A tryptophan, exposed on a β-strand with a leucine and an arginine nearby, was the most distinctive residue of this site on the phage head-tail adapter protein from Rhodobacterales. The binder was a nanobody, and each candidate was compared with the best design so far, the incumbent. All structures and binding effects described here were predicted by computation, and none was measured in an experiment.

Target sequence: MKIGNLRDLVTFQRRGATDDGYGNVTSGDWADIEIDDQPLTVWADMLERLGGEKLASGAQEASRAATIRVRRTDAVLDVTSSDRIAARGEYWNIRSIATVGRKGEVLEFLCEAGGPT

Starting nanobody, numbered sequentially along the chain: ELQLVESGGGLVQAGGSLTVSCAASGRTFSTRPLGWSRQAPGKERELVAGILVNGRTAYADSVKGRFTISRDNAKNTLYLQMNSLKPEDTAMYYCAASIGESDGTSGSLADAYWGQGTQVTVSG

Backbone model:
């Protein structure tokens, strides 16, 4: 993957915590991850393909899969598989995260489009 | 249809500044992610700046701190202010507008309307 092929602007999102008024914390709404009060919006190389739920299996399913690659930064290294990526007008669930590139300069997110569940 | 016309390119000394602009006609900019790309001779085209519908911007590392993207939705015009220009910034600069419309948190310029470009040449 060439970094110069970054043609998408994507935003990383995290579920916030919801206080129920008694000190309990539950999962809240999705919000942009922020770094220094700025949303984590970055250039990405995004490739969509049809794919199955089990990434190594090759099983054919109707869900849409995508590979989203970004430049490795400390901010993006904090992203986990419980976060999601807003890309191309949709929300993408993160299934795996890998460091790639000759010097580990790229993070690769294997993603699936969020269907109703 | 959406037509894009870039202007404002020219010859500039290293360390100088230049603003290029892109006028749209036909359909509006306001609901589309926008960007600037550039292509130097013998190089692949690269996106250098983007702006989302909600006003959020992102830049390539090579231009961060020197270039500023902005839009004027009332005039259907996109701008790129380029400061501290270097010879390696010499390129044809293309305006892009996403074919898809968006509500603000992401955008793709992989499928985009493109202009014909404006040449920026940095000497010295």
């Amino acid at each position: 993957m060439k970094i110069g092929n970054l043609r998408d602007l994507v935003t990383f999102q995290r579920r916030g915590a919801t206080d129920d008024g008694y000190g309990n914390v539950t999962s809240g709404d999705w919000a942009d991850i922020e770094i220094d009060d700025q949303p984590l919006t970055v250039w990405a190389d995004m490739l969509e393909r049809l794919g199955g739920e089990k990434l190594a299996s090759g099983a054919q399913e109707a869900s849409r899969a995508a590979t989203i690659r970004v430049r490795r930064t400390d901010a993006v290294l904090d992203v986990t598989s419980s976060d999601r990526i807003a890309a191309r007008g949709e929300y993408w669930n993160i299934r795996s995260i890998a460091t790639v590139g000759r010097k580990g300069e790229v993070l690769e997110f294997l993603c699936e489009a969020g269907g109703p569940t | 249809e959406l037509q894009l016309v870039e202007s404002g390119g020219g010859l500039v000394q290293a360390g100088g500044s230049l603003t290029v602009s892109c006028a749209a006609s036909g359909r509006t900019f306001s609901t589309r992610p926008l960007g600037w790309s550039r292509q130097a001779p013998g190089k692949e085209r690269e996106l250098v700046a983007g702006i989302l519908v909600n006003g959020r911007t992102a830049y390539a590392d090579s231009v961060k701190g020197r270039f500023t993207i902005s839009r004027d939705n009332a005039k259907n015009t996109l701008y790129l202010q380029m400061n501290s220009l270097k010879p390696e910034d010499t390129a044809m600069y293309y305006c892009a507008a996403s074919i898809g419309e968006s509500d603000g948190t992401s955008g793709s310029l992989a499928d985009a309307y493109w202009g014909q470009g404006t040449q920026v040449t940095v000497s010295g």

In the starting model, CDR3 ran alongside a target strand, with binder Thr105, Gly107 and Leu109 making backbone hydrogen bonds to target Thr11, Leu9 and Arg7, respectively. CDR2 Ala58 and framework Leu47 rested against target Trp43. Salt bridges joined binder Arg56 to target Asp32 and binder Asp61 to target Arg71.

The first candidate, G107S in CDR3, was predicted to bind more weakly than the starting design. Gly107 had paired backbone to backbone with target Leu9, and the serine variant could not be placed reliably. So close an approach between main chains probably left little room for even a small side chain.

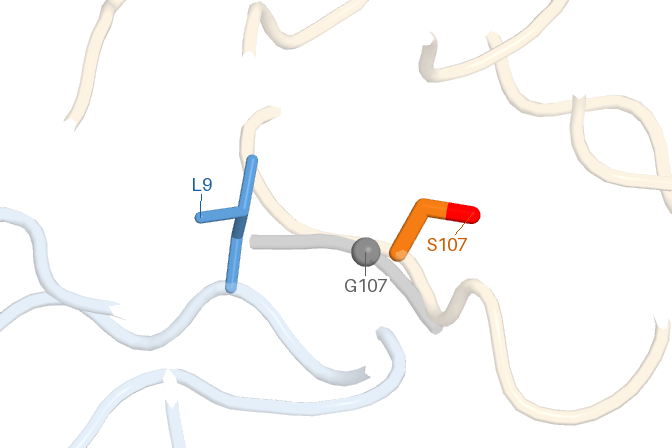
G107S beside target Leu9, with the old residue in gray, the new one in orange and the target in blue. Each close-up shows one of several predicted models, with close polar atoms joined by dashes; the text goes by what most predictions agree on, which may be fewer bonds.

L109Q, further along CDR3, lowered predicted affinity. Leu109 had made a main-chain hydrogen bond with target Arg7, and no dependable pose emerged with glutamine. Since glutamine could in principle make the same bond, the likelier cost was a polar amide replacing a hydrophobic group near target Trp43.

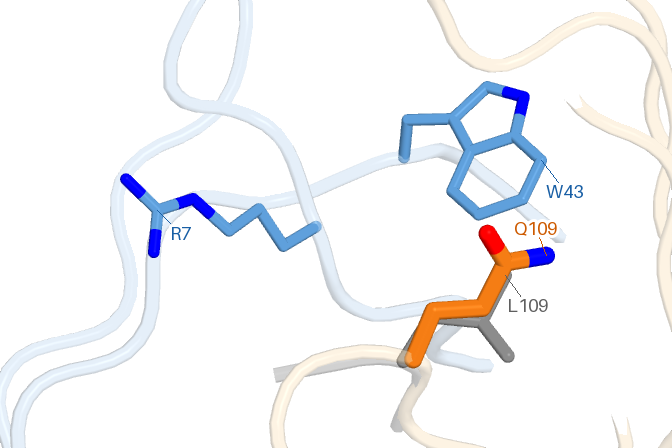
L109Q with target Arg7 and Trp43.

Combining A58L in CDR2 with L109E was computed to be unfavorable. Ala58 had lain against target Trp43 and made a backbone hydrogen bond to it, while Leu109 had paired with target Arg7. The variant's placement was uncertain. Crowding by leucine or a charge near the indole ring could have been responsible, and the pair did not distinguish them.

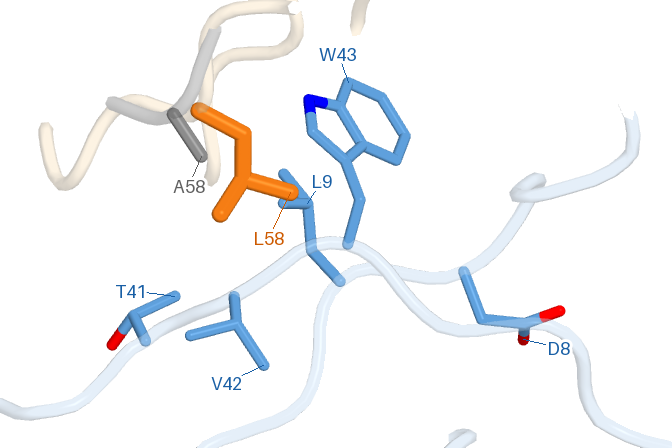
A58L, laid onto the earlier design's pose, with target Leu9, Thr41, Val42 and Trp43.

With S108E in CDR3, predicted binding was reduced, and the starting design remained the incumbent. Ser108 had hydrogen-bonded to target Asp8 and touched target Arg88. The glutamate variant gave no trustworthy pose, but an acid facing Asp8 would plausibly have turned a hydrogen bond into repulsion, despite the nearby arginine.

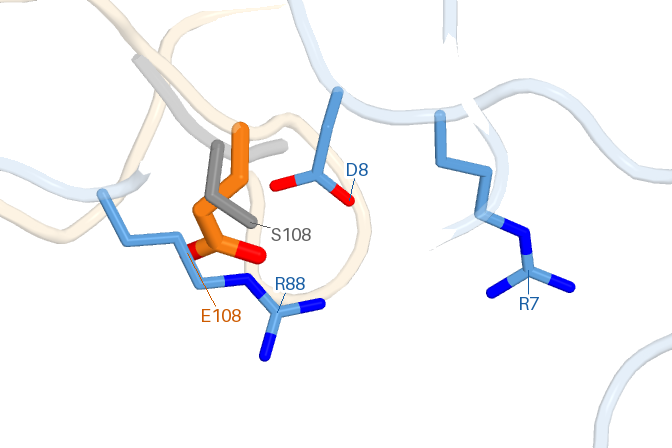
S108E with target Arg7, Asp8 and Arg88.

The CDR3 substitution T105H raised predicted affinity and was carried forward. Histidine kept the backbone hydrogen bond to target Thr11 and added a hydrogen bond to target Asp32, while binder Asp103 gained one to target Tyr91. The larger side chain appeared to reach a surface that threonine had left unused.

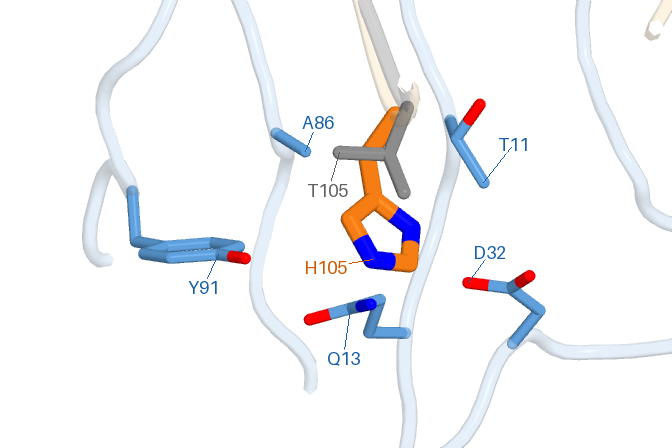
T105H with target Thr11, Asp32 and Tyr91.

At the same position, the H105F candidate was predicted to bind more tightly still and became the incumbent. The backbone bond to target Thr11 survived, but both newly acquired hydrogen bonds disappeared, and CDR2 Arg56 and Ala58 gained packing against target Thr41. Those polar bonds were evidently dispensable. The progression from threonine through histidine to phenylalanine suggested a preference for a flat ring, although the contacts of Phe105 itself did not explain the gain.

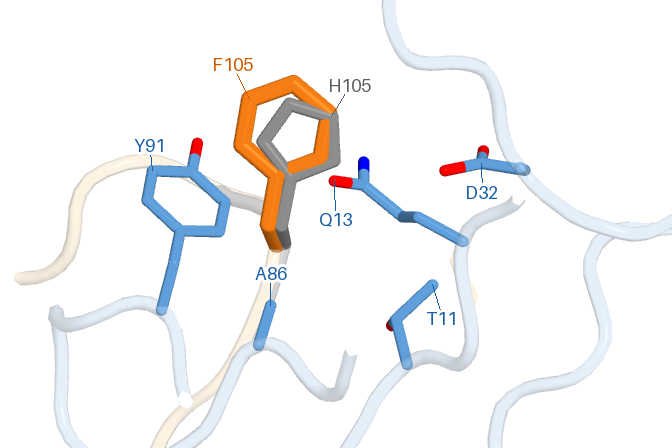
H105F with target Thr11, Asp32 and Tyr91.

S106Y, at the adjacent CDR3 position, was computed to be strongly unfavorable. Ser106 had nestled against target Ala86 and Ala87 and hydrogen-bonded to the backbone of target Arg88 and Gly89. With tyrosine, no convincing complex was found. A short hydroxyl side chain suited this turn, where a phenol ring was probably too large and held its hydroxyl too far out.

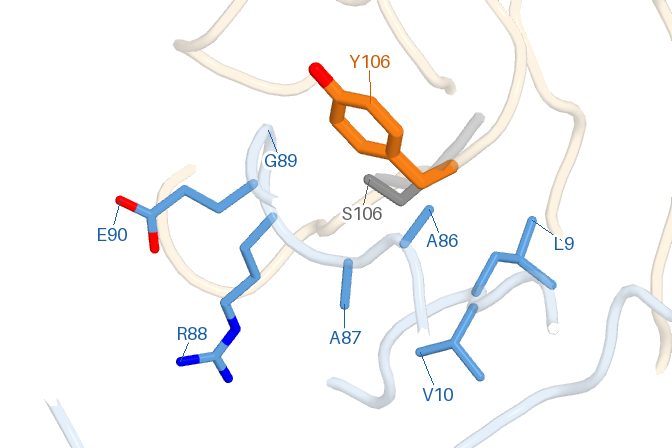
S106Y with target Ala86, Ala87, Arg88 and Gly89.

Predicted affinity was far lower with G107W. In place of glycine's backbone pairing with target Leu9, the model offered no settled arrangement. Together with the serine result, this suggested that the position needed to be free of a side chain for CDR3 to lie against the strand.

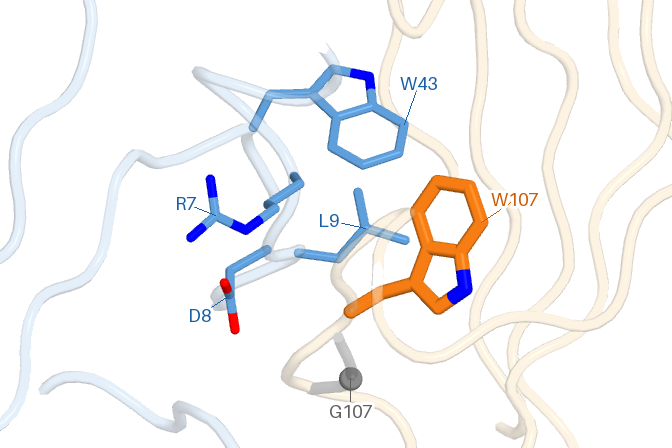
G107W, laid onto the earlier design's pose, with target Arg7, Asp8, Leu9 and Trp43.

R56A in CDR2 was expected to enhance affinity, and it joined Phe105 in the incumbent. Arginine had formed a salt bridge with target Asp32 and lain across target Thr11, Pro39 and Thr41, whereas alanine kept only the Pro39 and Thr41 contacts. Elsewhere, binder Phe105 now met target Asp32, binder Leu52 reached target Thr41, and framework Glu46 touched target Ile3. Removing the long, flexible side chain may have let its neighbors settle closer, outweighing the lost salt bridge.

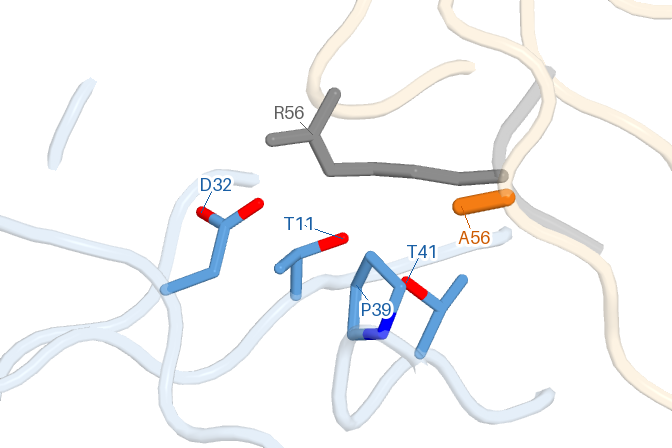
R56A with target Thr11, Asp32, Pro39 and Thr41.

The candidate carrying L52I in CDR2 was predicted to bind much more weakly. Leucine had contacted both Leu9 and Thr41 of the target, but isoleucine reached only Leu9. Binder Ala58 also lost target Thr41, and binder Ala60 replaced Glu46 against target Ile3. The two side chains were equal in size, so the penalty probably came from shape, with branching next to the backbone altering how CDR2 sat on the sheet.

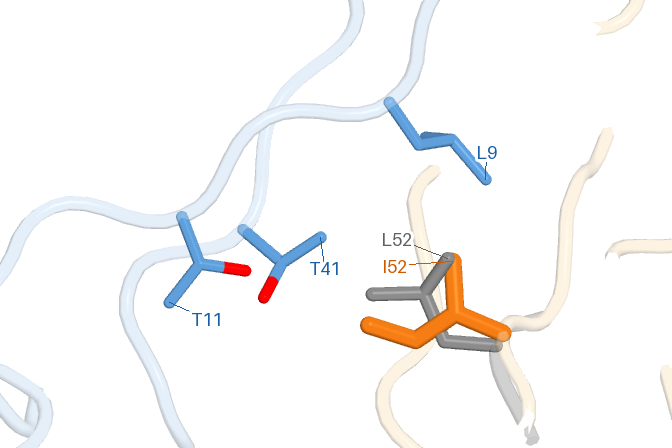
L52I with target Leu9, Thr11 and Thr41.

G50Y, also in CDR2, sharply reduced predicted binding. Gly50 had only grazed target Leu9 and Trp43, and the tyrosine variant could not be positioned with confidence. Sparse contact did not necessarily mean spare room: the glycine may have provided the clearance those two target side chains needed.

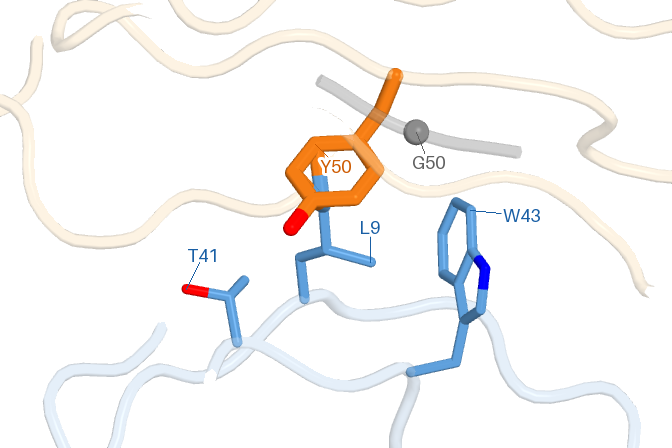
G50Y with target Leu9, Thr41 and Trp43.

Y59F in CDR2 and L109F in CDR3 together improved predicted binding, and both entered the incumbent. Binder residue 59 made only glancing contact with target Trp43 before and after. Leu109 had by now been resting on Trp43, and phenylalanine preserved that contact and the backbone bond to target Arg7 while extending to target Leu9. Fuller coverage of this hydrophobic patch was a plausible explanation, but neither substitution was tested alone.

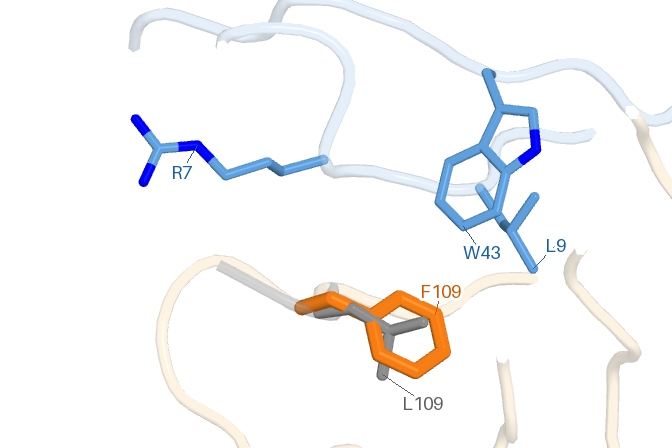
L109F with target Arg7, Leu9 and Trp43.

S108K was expected to reduce affinity greatly. Serine's hydrogen bond to target Asp8 vanished, and lysine found no stable partner. The nanobody shifted, bringing its Asn54 to target Pro39 and Thr41 and its Ser102 to target Ala86, while its Glu46, Leu47 and Ala56 lost target Ile3, Arg7 and Pro39, respectively. With both charges now disfavored here, the site seemed to call for a small, neutral hydrogen-bond donor.

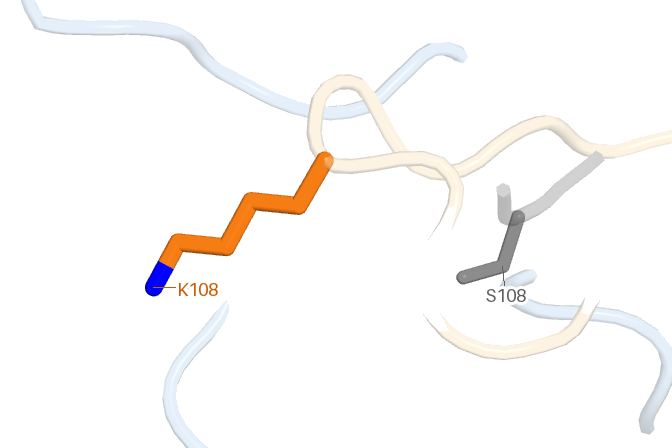
S108K, with the old binder laid onto the new pose and no target residue near enough to draw.

A candidate pairing A58H with F109W had far lower predicted affinity. Ala58 had fitted against target Thr41 and Val42 while bonding through the backbone to Trp43, and Phe109 had covered target Leu9 and Trp43. No reliable pose remained once both were enlarged. Crowding around the target tryptophan was a reasonable inference, though either substitution could have caused it.

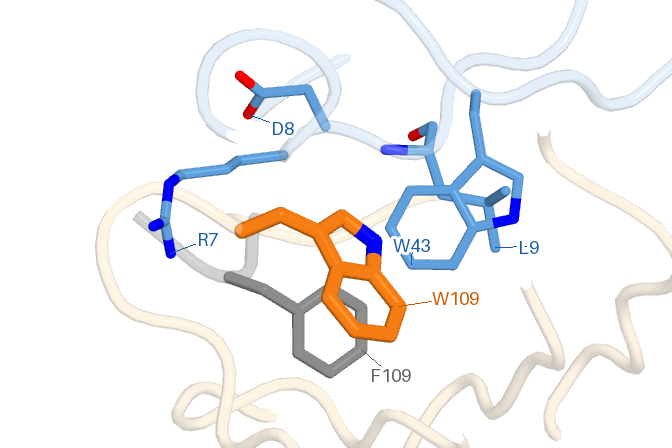
F109W with target Arg7, Asp8, Leu9 and Trp43.

S108R with F109P was computed to be highly unfavorable. Arginine gave up the bond to target Asp8 and formed a salt bridge with target Glu48, but also lay against the like-charged target Arg88. Proline, which lacks a backbone amide hydrogen, kept neither the pairing with target Arg7 nor phenylalanine's packing. The nanobody shifted and shed the same framework and Ala56 contacts as with S108K, and new hydrogen bonds from its Asn54 to target Asp32 and Thr41 apparently did not compensate. Each substitution's share of the loss was unresolved.

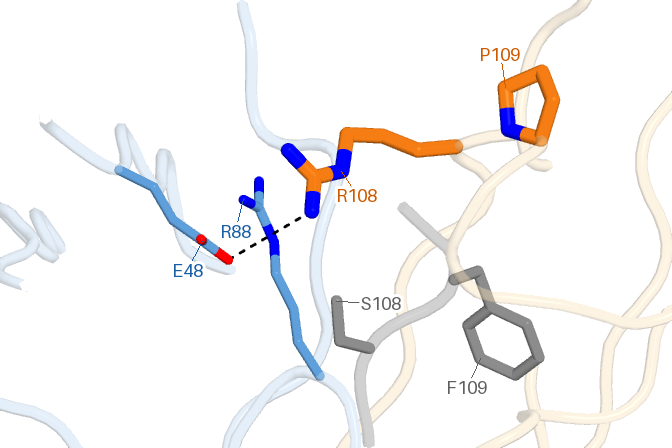
S108R and F109P with target Glu48 and Arg88, the old binder laid onto the new pose.

With G107P, the nanobody was predicted to bind far more weakly. Glycine's main-chain bond with target Leu9 gave way to a complex too uncertain to interpret. Proline added bulk, restricted the backbone and removed its amide hydrogen, any of which could have disrupted a pairing that serine and tryptophan had also seemed to disturb.

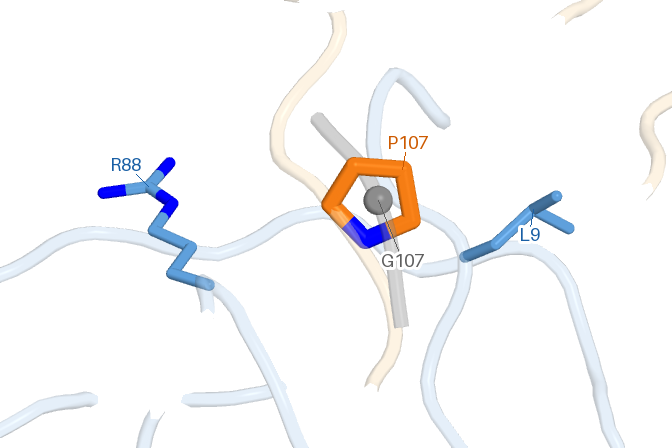
G107P with target Leu9 and Arg88.

The best design overall carried R56A, Y59F, T105F and L109F relative to the start. Its predicted affinity was far higher, and its interface was modelled with confidence.

Final nanobody: ELQLVESGGGLVQAGGSLTVSCAASGRTFSTRPLGWSRQAPGKERELVAGILVNGATAFADSVKGRFTISRDNAKNTLYLQMNSLKPEDTAMYYCAASIGESDGFSGSFADAYWGQGTQVTVSG

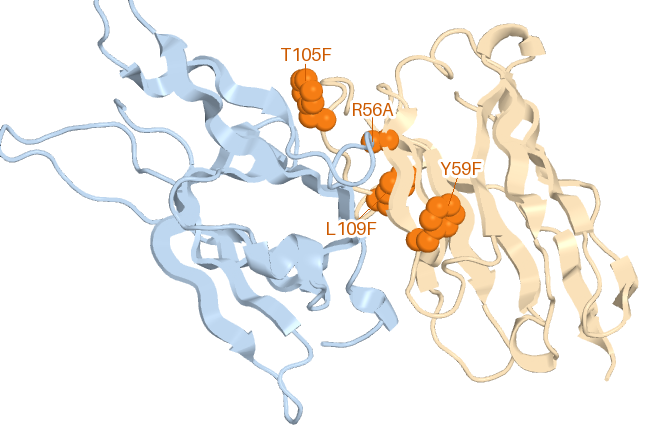
The final complex, with the target in pale blue, the binder in pale orange and the side chains that differ from the start as orange spheres.

Above all, the predictions favored a CDR3 whose backbone paired with target Arg7, Leu9 and Thr11, with small residues in the middle and aromatic rings at the ends. Binder Ser106 bonded to the target's Arg88 and Gly89 turn, Gly107 lay against the strand, and Ser108 engaged target Asp8. Phenylalanine was the best residue tried at 105, and at 109 it covered target Leu9 and Trp43, although its benefit was seen only alongside Y59F. In CDR2, the preferred set was Gly50, Leu52, Ala56 and Ala58, a compact nonpolar surface facing target Leu9 and the stretch from Pro39 to Trp43. Framework Glu46 and Leu47 added packing, and Glu44 and Asp61 formed salt bridges with target Lys2 and Arg71, but none of these was varied.

The predictions disfavored bulk at binder positions 50 and 106, every replacement tried for Gly107, either charge at 108, isoleucine at 52 and glutamine at 109. Larger residues at 58, and glutamate, tryptophan or proline at 109, were suspect only from paired substitutions. Across the series, close fit and intact backbone pairing appeared to count for more than an extra salt bridge or side-chain hydrogen bond.